Q: One residue stands out on this target surface: an arginine near the chain's C-terminal end, whose positive charge is already paired with an acid on the binder. The target is an ACT domain-containing protein from Alphaproteobacteria, and the sequence may be just one domain of it. The binder is a 78-residue minibinder. Here are the two chains.
Target: MATSNTNTGEAGTPENDGAPPVACFSVLTEADPSAVPRVLEIFALRDLIPSQIHVTRSGGDNVRAPESELTIDVQVSGVGRDASEAIARKLRAIICVHSVLTSERQPHSSL
Starting binder: GPAYYEYYRFTVDESDRLVKLDGNTLIINMALHTVRVNLSPDKKSGTAQFDDGDPTDVPVKKDGKTYDFVVPVKVKSQ

Here is the predicted structure of the unmutated complex.
Amino acid sequence: MATSNTNTGEAGTPENDGAPPVACFSVLTEADPSAVPRVLEIFALRDLIPSQIHVTRSGGDNVRAPESELTIDVQVSGVGRDASEAIARKLRAIICVHSVLTSERQPHSSL
Amino acid sequence: GPAYYEYYRFTVDESDRLVKLDGNTLIINMALHTVRVNLSPDKKSGTAQFDDGDPTDVPVKKDGKTYDFVVPVKVKSQ
Repeated sequence: MATSNTNTGEAGTPENDGAPPVACFSVLTEADPSAVPRVLEIFALRDLIPSQIHVTRSGGDNVRAPESELTIDVQVSGVGRDASEAIARKLRAIICVHSVLTSERQPHSSL
Repeated sequence: GPAYYEYYRFTVDESDRLVKLDGNTLIINMALHTVRVNLSPDKKSGTAQFDDGDPTDVPVKKDGKTYDFVVPVKVKSQ
């Protein structure tokens, strides 16, 4: 459906022959049961459906587990840079979030 | 068959907790992936590796503590 001839999103680049970029968010949080739901809520409130979500827990696996952290990757299509920056700011405001790194994935390019 | 590439654009700050500068190597730890960039001495280029993929020489733009670069990632044929 990415090839449909619609005027959605940022107009003003009529000659665009690439797929739209995928916004990627890497979120470092405390290992708290509420962290994943609270992070994903930011996207749900914007009516965004992530294409990929990956969660990895680092740190200890014994009595020292309190230091462990979660890294939560969320990938979303159809989000421009201004929206990505706004989302990142909201994610950083969540109490259990330590850091948010954003990146862009350009699917399948001939360049 | 032919190789296809996806491109990941990064703008990262070396003081970010997901980012580590180990000697000349910038390391970005994401949930599923790790990116390593072995920076040139002048910081205008580096050899970037996405996970265990092939290292690729890429331009790097450094501005203060921020690094901008694009990493090509080979997509497995179909």
What does the starting interface look like, and how far can it be trusted?

A: The arginine is the target's Arg105, and the binder's Glu6 forms a salt bridge with it while Tyr8 packs against it. Around them, the binder's first strand runs along the target strand holding Glu104 and Gln106, joined by backbone hydrogen bonds from Arg9 and Tyr7. Further along, the binder's Val12 and Leu18 reach the target's Leu101, and a loop carrying Met30, Ala31 and Leu32 covers Ser26, His54 and Asp73. All of this is modelled: the structures are computed, and so is every change in binding discussed here; none of it is measured.

Q: Start with the loop after the first strand. Arg17 packs on the target's Leu28 and His98 and forms a salt bridge with Glu69. What does Arg17Lys do?

A: It leaves predicted binding about where it was, so the baseline stays. Lys17 still packs on Leu28, but the contact with His98 and the salt bridge with Glu69 are no longer seen. The positive charge remains, which may be why the loss costs so little.

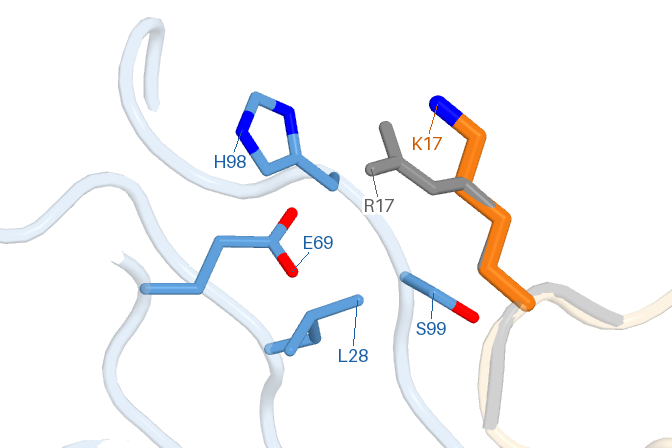
Arg17Lys beside the target's Leu28, Glu69, His98 and Ser99, with the old side chain in gray, the new one in orange and the target's residues in blue. Only one of the repeated predictions is pictured each time, with dashes for its possible hydrogen bonds; the text follows the consensus of the predictions, so the two can differ.

Q: Next is Ala31, in the loop after the third strand. It packs on His54, Thr71, Ile72 and Asp73, and its backbone hydrogen-bonds to Thr56 and Asp73. What about Ala31Gly?

A: This swap is predicted to impair binding, and it is not kept. Gly31 holds on to the backbone hydrogen bond with Asp73 but loses the one with Thr56, along with the packing. Glycine has no side chain to fill that space, a likely reason for the drop.

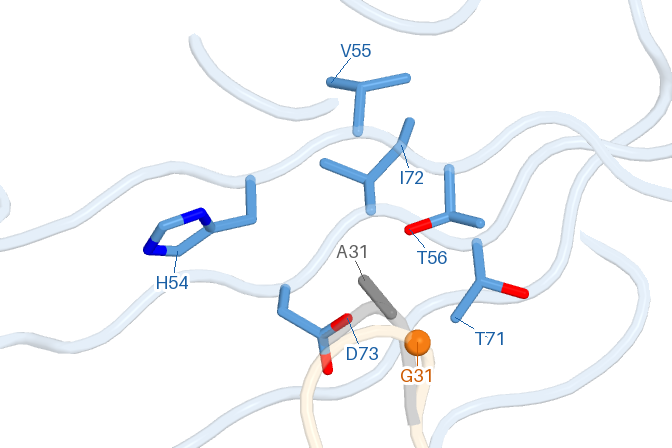
Ala31Gly and the target residues around it: His54, Val55, Thr56, Thr71, Ile72 and Asp73.

Q: Leu18 sits beside Arg17 and packs on the target's Ser26, Leu28 and Leu101. Does Leu18Met, another nonpolar side chain, serve as well?

A: Computed binding goes down, so Leu18 remains in the baseline. Met18 keeps all the old neighbours and also touches Ser99 and Val100, but the binder shifts its position on the target. Judged by contacts alone the swap should do no harm, so they don't explain the result.

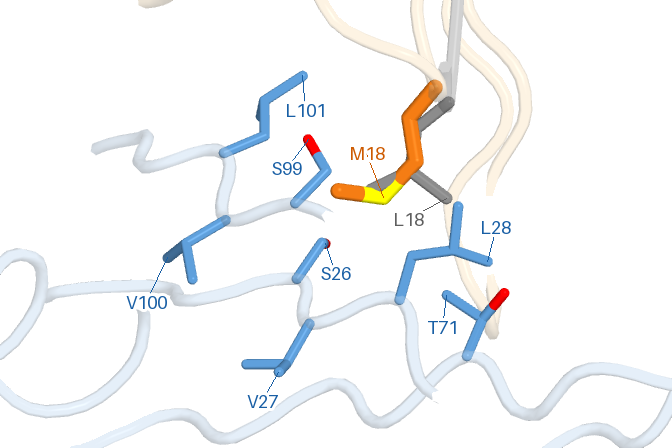
Leu18Met near the target's Ser26, Val27, Leu28, Thr71, Ser99, Val100 and Leu101.

Q: Arg9, on the first strand, has its positive charge close to the target's Arg81, while its backbone pairs with Glu104. Does Arg9Asn, which removes that charge, help?

A: No, Arg9Asn is predicted to weaken binding, and the baseline is unchanged. The backbone hydrogen bond with Glu104 survives, and the binder's Phe10 even gains packing on Leu101. Removing a like charge from near Arg81 might be expected to help, so the contacts leave this loss unexplained.

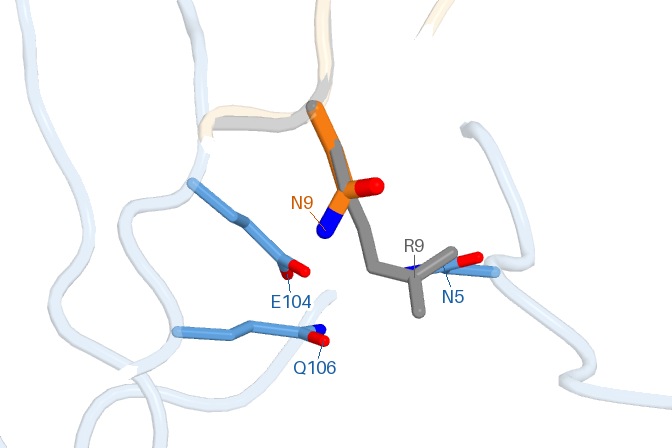
Arg9Asn, with the old binder laid onto the new pose, near the target's Asn5, Glu104 and Gln106.

Q: Now a round with several swaps together: Tyr4His + Tyr7Trp + Arg9Lys + Leu18Phe. Tyr4 lies at the start of the first strand, just within reach of the target's His108, and Tyr7 packs on Ser109. How does the set do?

A: Computed binding falls a long way, and none of the four is carried forward. His4 makes only slight contact around His108 to Ser110. Trp7 and Lys9 keep their backbone hydrogen bonds, though Trp7 loses Ser109. Phe18 touches more of the target than Leu18 did, adding Val27, Thr71, Ser99 and Val100. Its extra bulk may be hard to fit there, but the round can't say which swap does the damage.

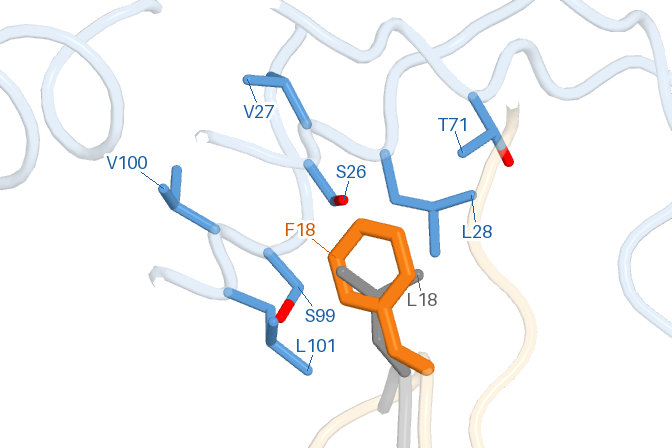
Leu18Phe with the target's Ser26, Val27, Leu28, Thr71, Ser99, Val100 and Leu101.

Q: Another set falls along the first strand: Glu6Ser + Tyr7His + Phe10Tyr + Val12Ile. Glu6 also packs on the target's Pro107, Phe10 packs on Ser103, and Val12 on Leu101. What happens?

A: The four together are predicted to impair binding badly, so the baseline holds. Ser6 still packs on Arg105 but can't form the salt bridge, having no charge. His7 keeps its backbone bond to Gln106, Tyr10 stays on Ser103, and Ile12 has only slight contact with Leu101. The pose also shifts: Asp16 and Val19 move onto Leu101, while Ala31 loses His54 and its backbone bond to Thr56. The lost salt bridge is a plausible contributor, but blame can't be divided among the swaps.

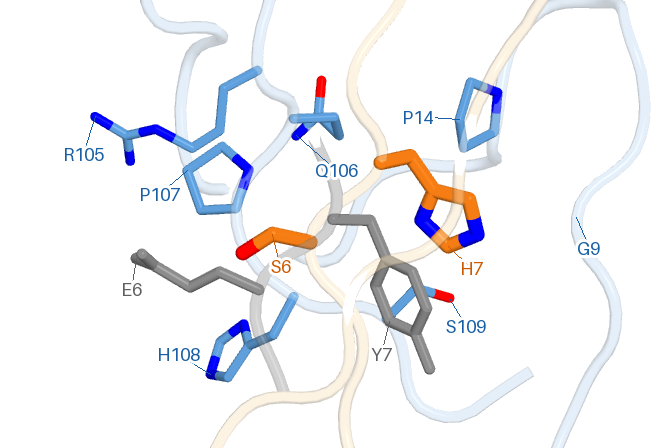
Tyr7His and Glu6Ser near the target's Gly9, Pro14, Arg105, Gln106, Pro107, His108 and Ser109.

Q: Back to Leu18, among Ser26, Leu28 and Leu101. What does a negative charge do there, as in Leu18Glu?

A: Predicted binding drops steeply, and Leu18 stays. The model no longer settles on a reliable placement for the binder, so there are no new contacts worth reading. The likely reason is that a charged side chain is poorly suited to a spot lined by the leucines.

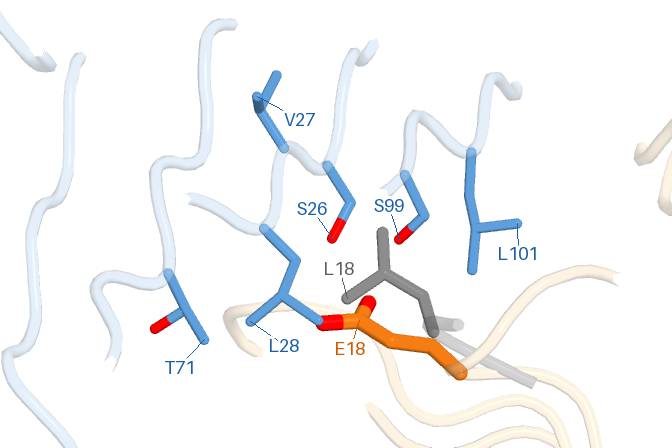
Leu18Glu and the target's Ser26, Val27, Leu28, Thr71, Ser99 and Leu101.

Q: Leu32 packs on the target's His54, and its backbone hydrogen-bonds to Asp73. Is there room for an aromatic ring in Leu32Phe?

A: The swap is predicted to weaken binding, and it is dropped. Phe32 shows the same packing on His54 and the same backbone bond to Asp73, so the listed contacts give no reason. Phenylalanine's greater size is one possibility.

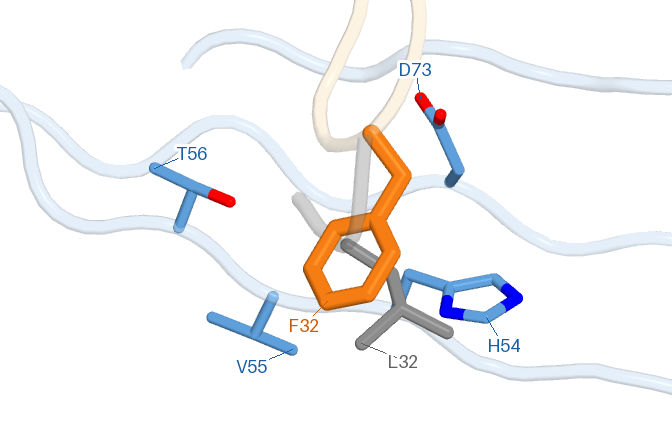
Leu32Phe near the target's His54, Val55, Thr56 and Asp73.

Q: Met30, in the same loop, packs on the target's Ser26. What if it becomes an acid, Met30Asp?

A: Computed binding goes down sharply, and the baseline keeps Met30. As with Leu18Glu, no dependable pose emerges, so the new contacts can't be described. Trading a long nonpolar side chain for a short charged one probably costs the packing at this spot.

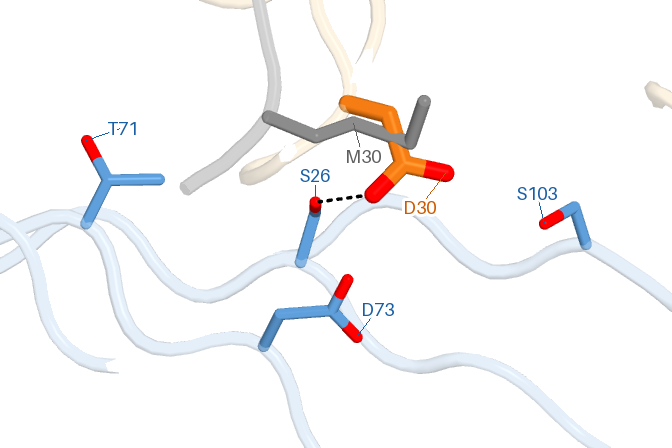
Met30Asp with the target's Ser26, Thr71, Asp73 and Ser103.

Q: Tyr7Trp appeared earlier in a group. What does it do alone?

A: On its own, it makes next to no difference to predicted binding, and Tyr7 is retained. The backbone hydrogen bond to Gln106 persists, while the side chain trades Ser109 for the target's Pro14. One large aromatic replaces another, which may explain the even result. It also suggests that this swap alone doesn't account for the heavy loss in the group.

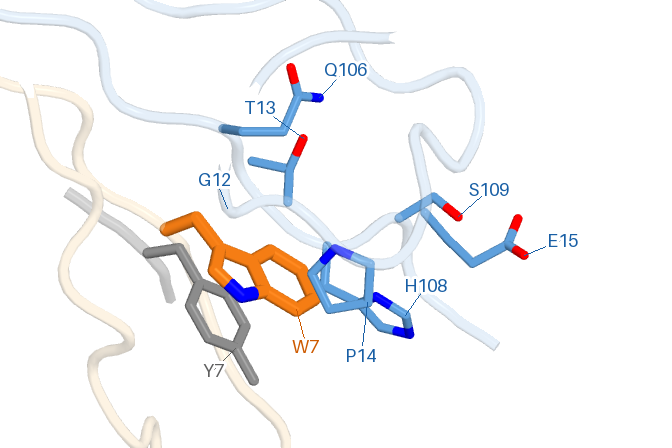
Tyr7Trp near the target's Gly12, Thr13, Pro14, Glu15, Gln106, His108 and Ser109.

Q: Asn29 is at the end of the third strand, just before Met30. Does Asn29Ser matter?

A: Hardly: computed binding is essentially level, and the baseline carries on as before. Both Asn29 and Ser29 come only marginally near the target's Thr71, so there is little contact to gain or lose.

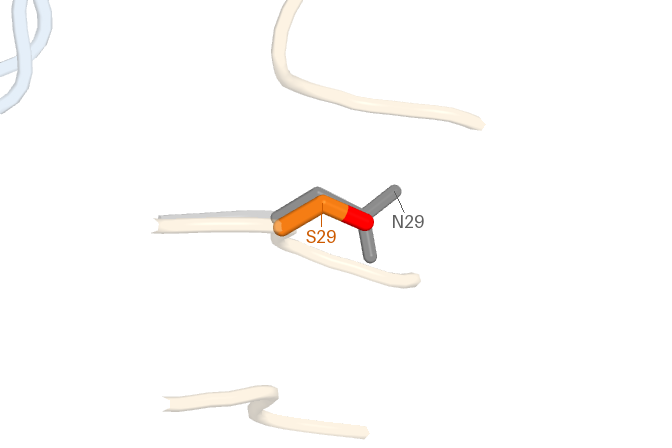
Asn29Ser, with no target residue close enough to be drawn.

Q: Consider Tyr4Ile + Val12Ala + Ala31Ser + Leu32Val, spread over the first strand and the loop after the third. Where does that set land?

A: Level with the baseline, which therefore stays. Ile4 packs on His108. Ala12 loses Val12's contact with Leu101. Ser31 keeps most of the old packing and adds side-chain hydrogen bonds to Thr56 and to the backbone around it, while Val32 keeps His54 but not the backbone bond to Asp73. Gains and losses may offset each other, though the round can't show how much each swap contributes.

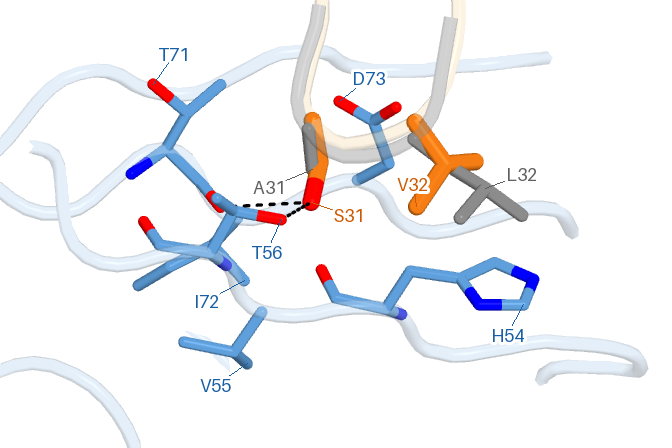
Ala31Ser and Leu32Val beside the target's His54, Val55, Thr56, Thr71, Ile72 and Asp73.

Q: Return to Arg105 and its partner Glu6. Glu6Asp keeps the charge but shortens the side chain. What follows?

A: Glu6Asp is predicted to improve binding and becomes part of the new baseline. Asp6 keeps both the packing and the salt bridge with Arg105. It gives up the contact with Pro107 but gains hydrogen bonds to His108, including one to that residue's backbone. Those added polar contacts are the likely source of the gain.

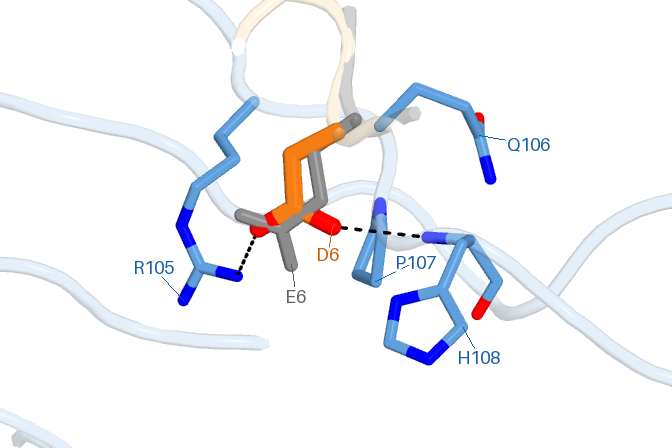
Glu6Asp with the target's Arg105, Gln106, Pro107 and His108.

Q: With Asp6 in place, take Tyr4Leu + Thr11Val + Asp16Asn + Leu32Ile. Tyr4 now packs on His108, Thr11 lies at the edge of Thr102, and Asp16 hydrogen-bonds to Ser99. Does the set help?

A: Computed binding goes up again, and all four swaps join the baseline. Leu4 and Ile32 keep their packing on His108 and His54, and Val11 adds a faint contact with Asn5. Asn16 keeps its bond to Ser99 and gains one to the backbone of Val100. Nearby, Arg17's backbone now bonds to Ser99, and the binder's Ile28 packs on Leu101. The extra hydrogen bonding may contribute, but the credit belongs to the set.

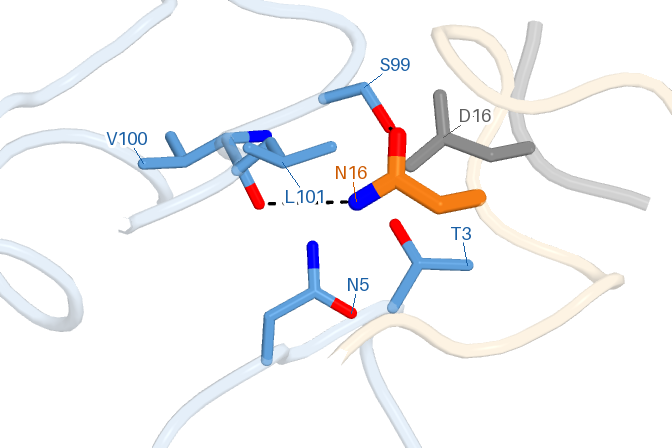
Asp16Asn near the target's Thr3, Asn5, Ser99, Val100 and Leu101.

Q: Asp68 sits on the binder's eighth strand, with no steady contact to the target. Does Asp68Glu change anything?

A: Nothing appreciable: predicted binding is about the same, and Asp68 stays. Glu68 makes no steady contact either, and the charge is unchanged.

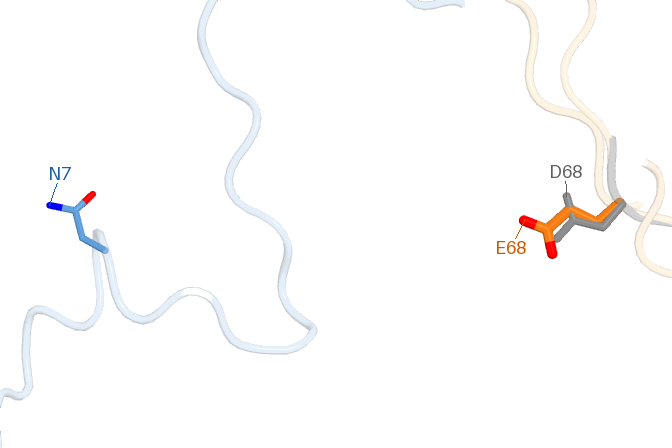
Asp68Glu, with the target's Asn7 nearby.

Q: Arg17 now has a backbone bond to Ser99 as well as its salt bridge with Glu69. Does Arg17Lys behave differently on this newer baseline?

A: It comes out even once more, so Arg17 remains. Lys17 keeps Leu28 and the backbone bond to Ser99, and now packs on Ser99 too, but it loses His98 and the salt bridge. Again, the retained positive charge may soften the change.

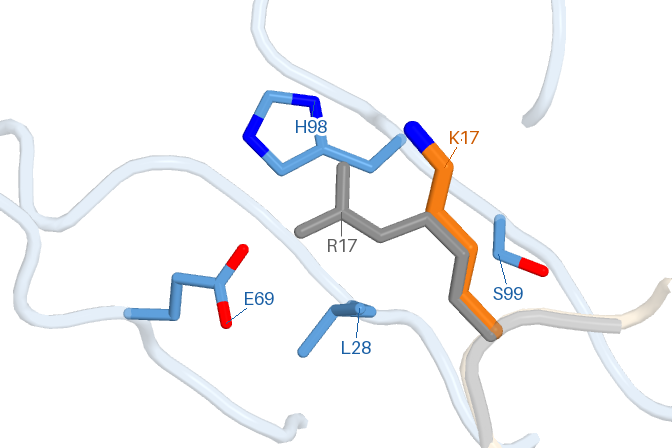
Arg17Lys on the newer baseline, with the target's Leu28, Glu69, His98 and Ser99.

Q: Which design finishes as the overall best?

A: The one carrying Tyr4Leu, Glu6Asp, Thr11Val, Asp16Asn and Leu32Ile, which is predicted to bind better than the start.
Final binder: GPALYDYYRFVVDESNRLVKLDGNTLIINMAIHTVRVNLSPDKKSGTAQFDDGDPTDVPVKKDGKTYDFVVPVKVKSQ

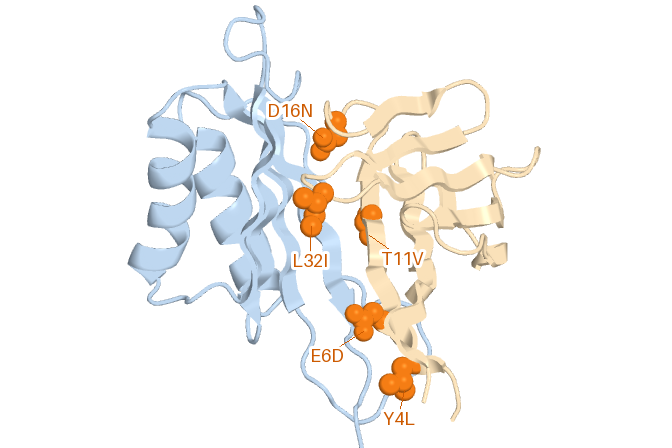
The whole final complex, target in pale blue and binder in pale orange, with the side chains that differ from the start as orange spheres.

Q: What, then, does this target want from a binder?

A: The predictions favor an acid at position 6, facing Arg105, with aspartate ahead of glutamate because it can also reach His108. They favor leucine at 18, against Leu28 and Leu101: methionine does worse, glutamate much worse, and phenylalanine belongs to a set that fails badly. Met30 is best left nonpolar, at least rather than made acidic. Position 31 needs a small side chain but not glycine; serine is tolerated within a mixed set. At 32, facing His54, leucine or isoleucine looks suitable and phenylalanine too much.

Asparagine at 16 and leucine at 4 come with a gain, but only as part of a group. Arg9 is worth keeping even though the contacts don't say why. Position 17 accepts arginine or lysine, and position 7 accepts tyrosine or tryptophan, while the conservative swaps at 29 and 68 barely register. Above all, the predictions advise against putting a negative charge at 18 or 30, and against judging a swap by how much of the target it touches: Met18 touches more than Leu18 and still does worse.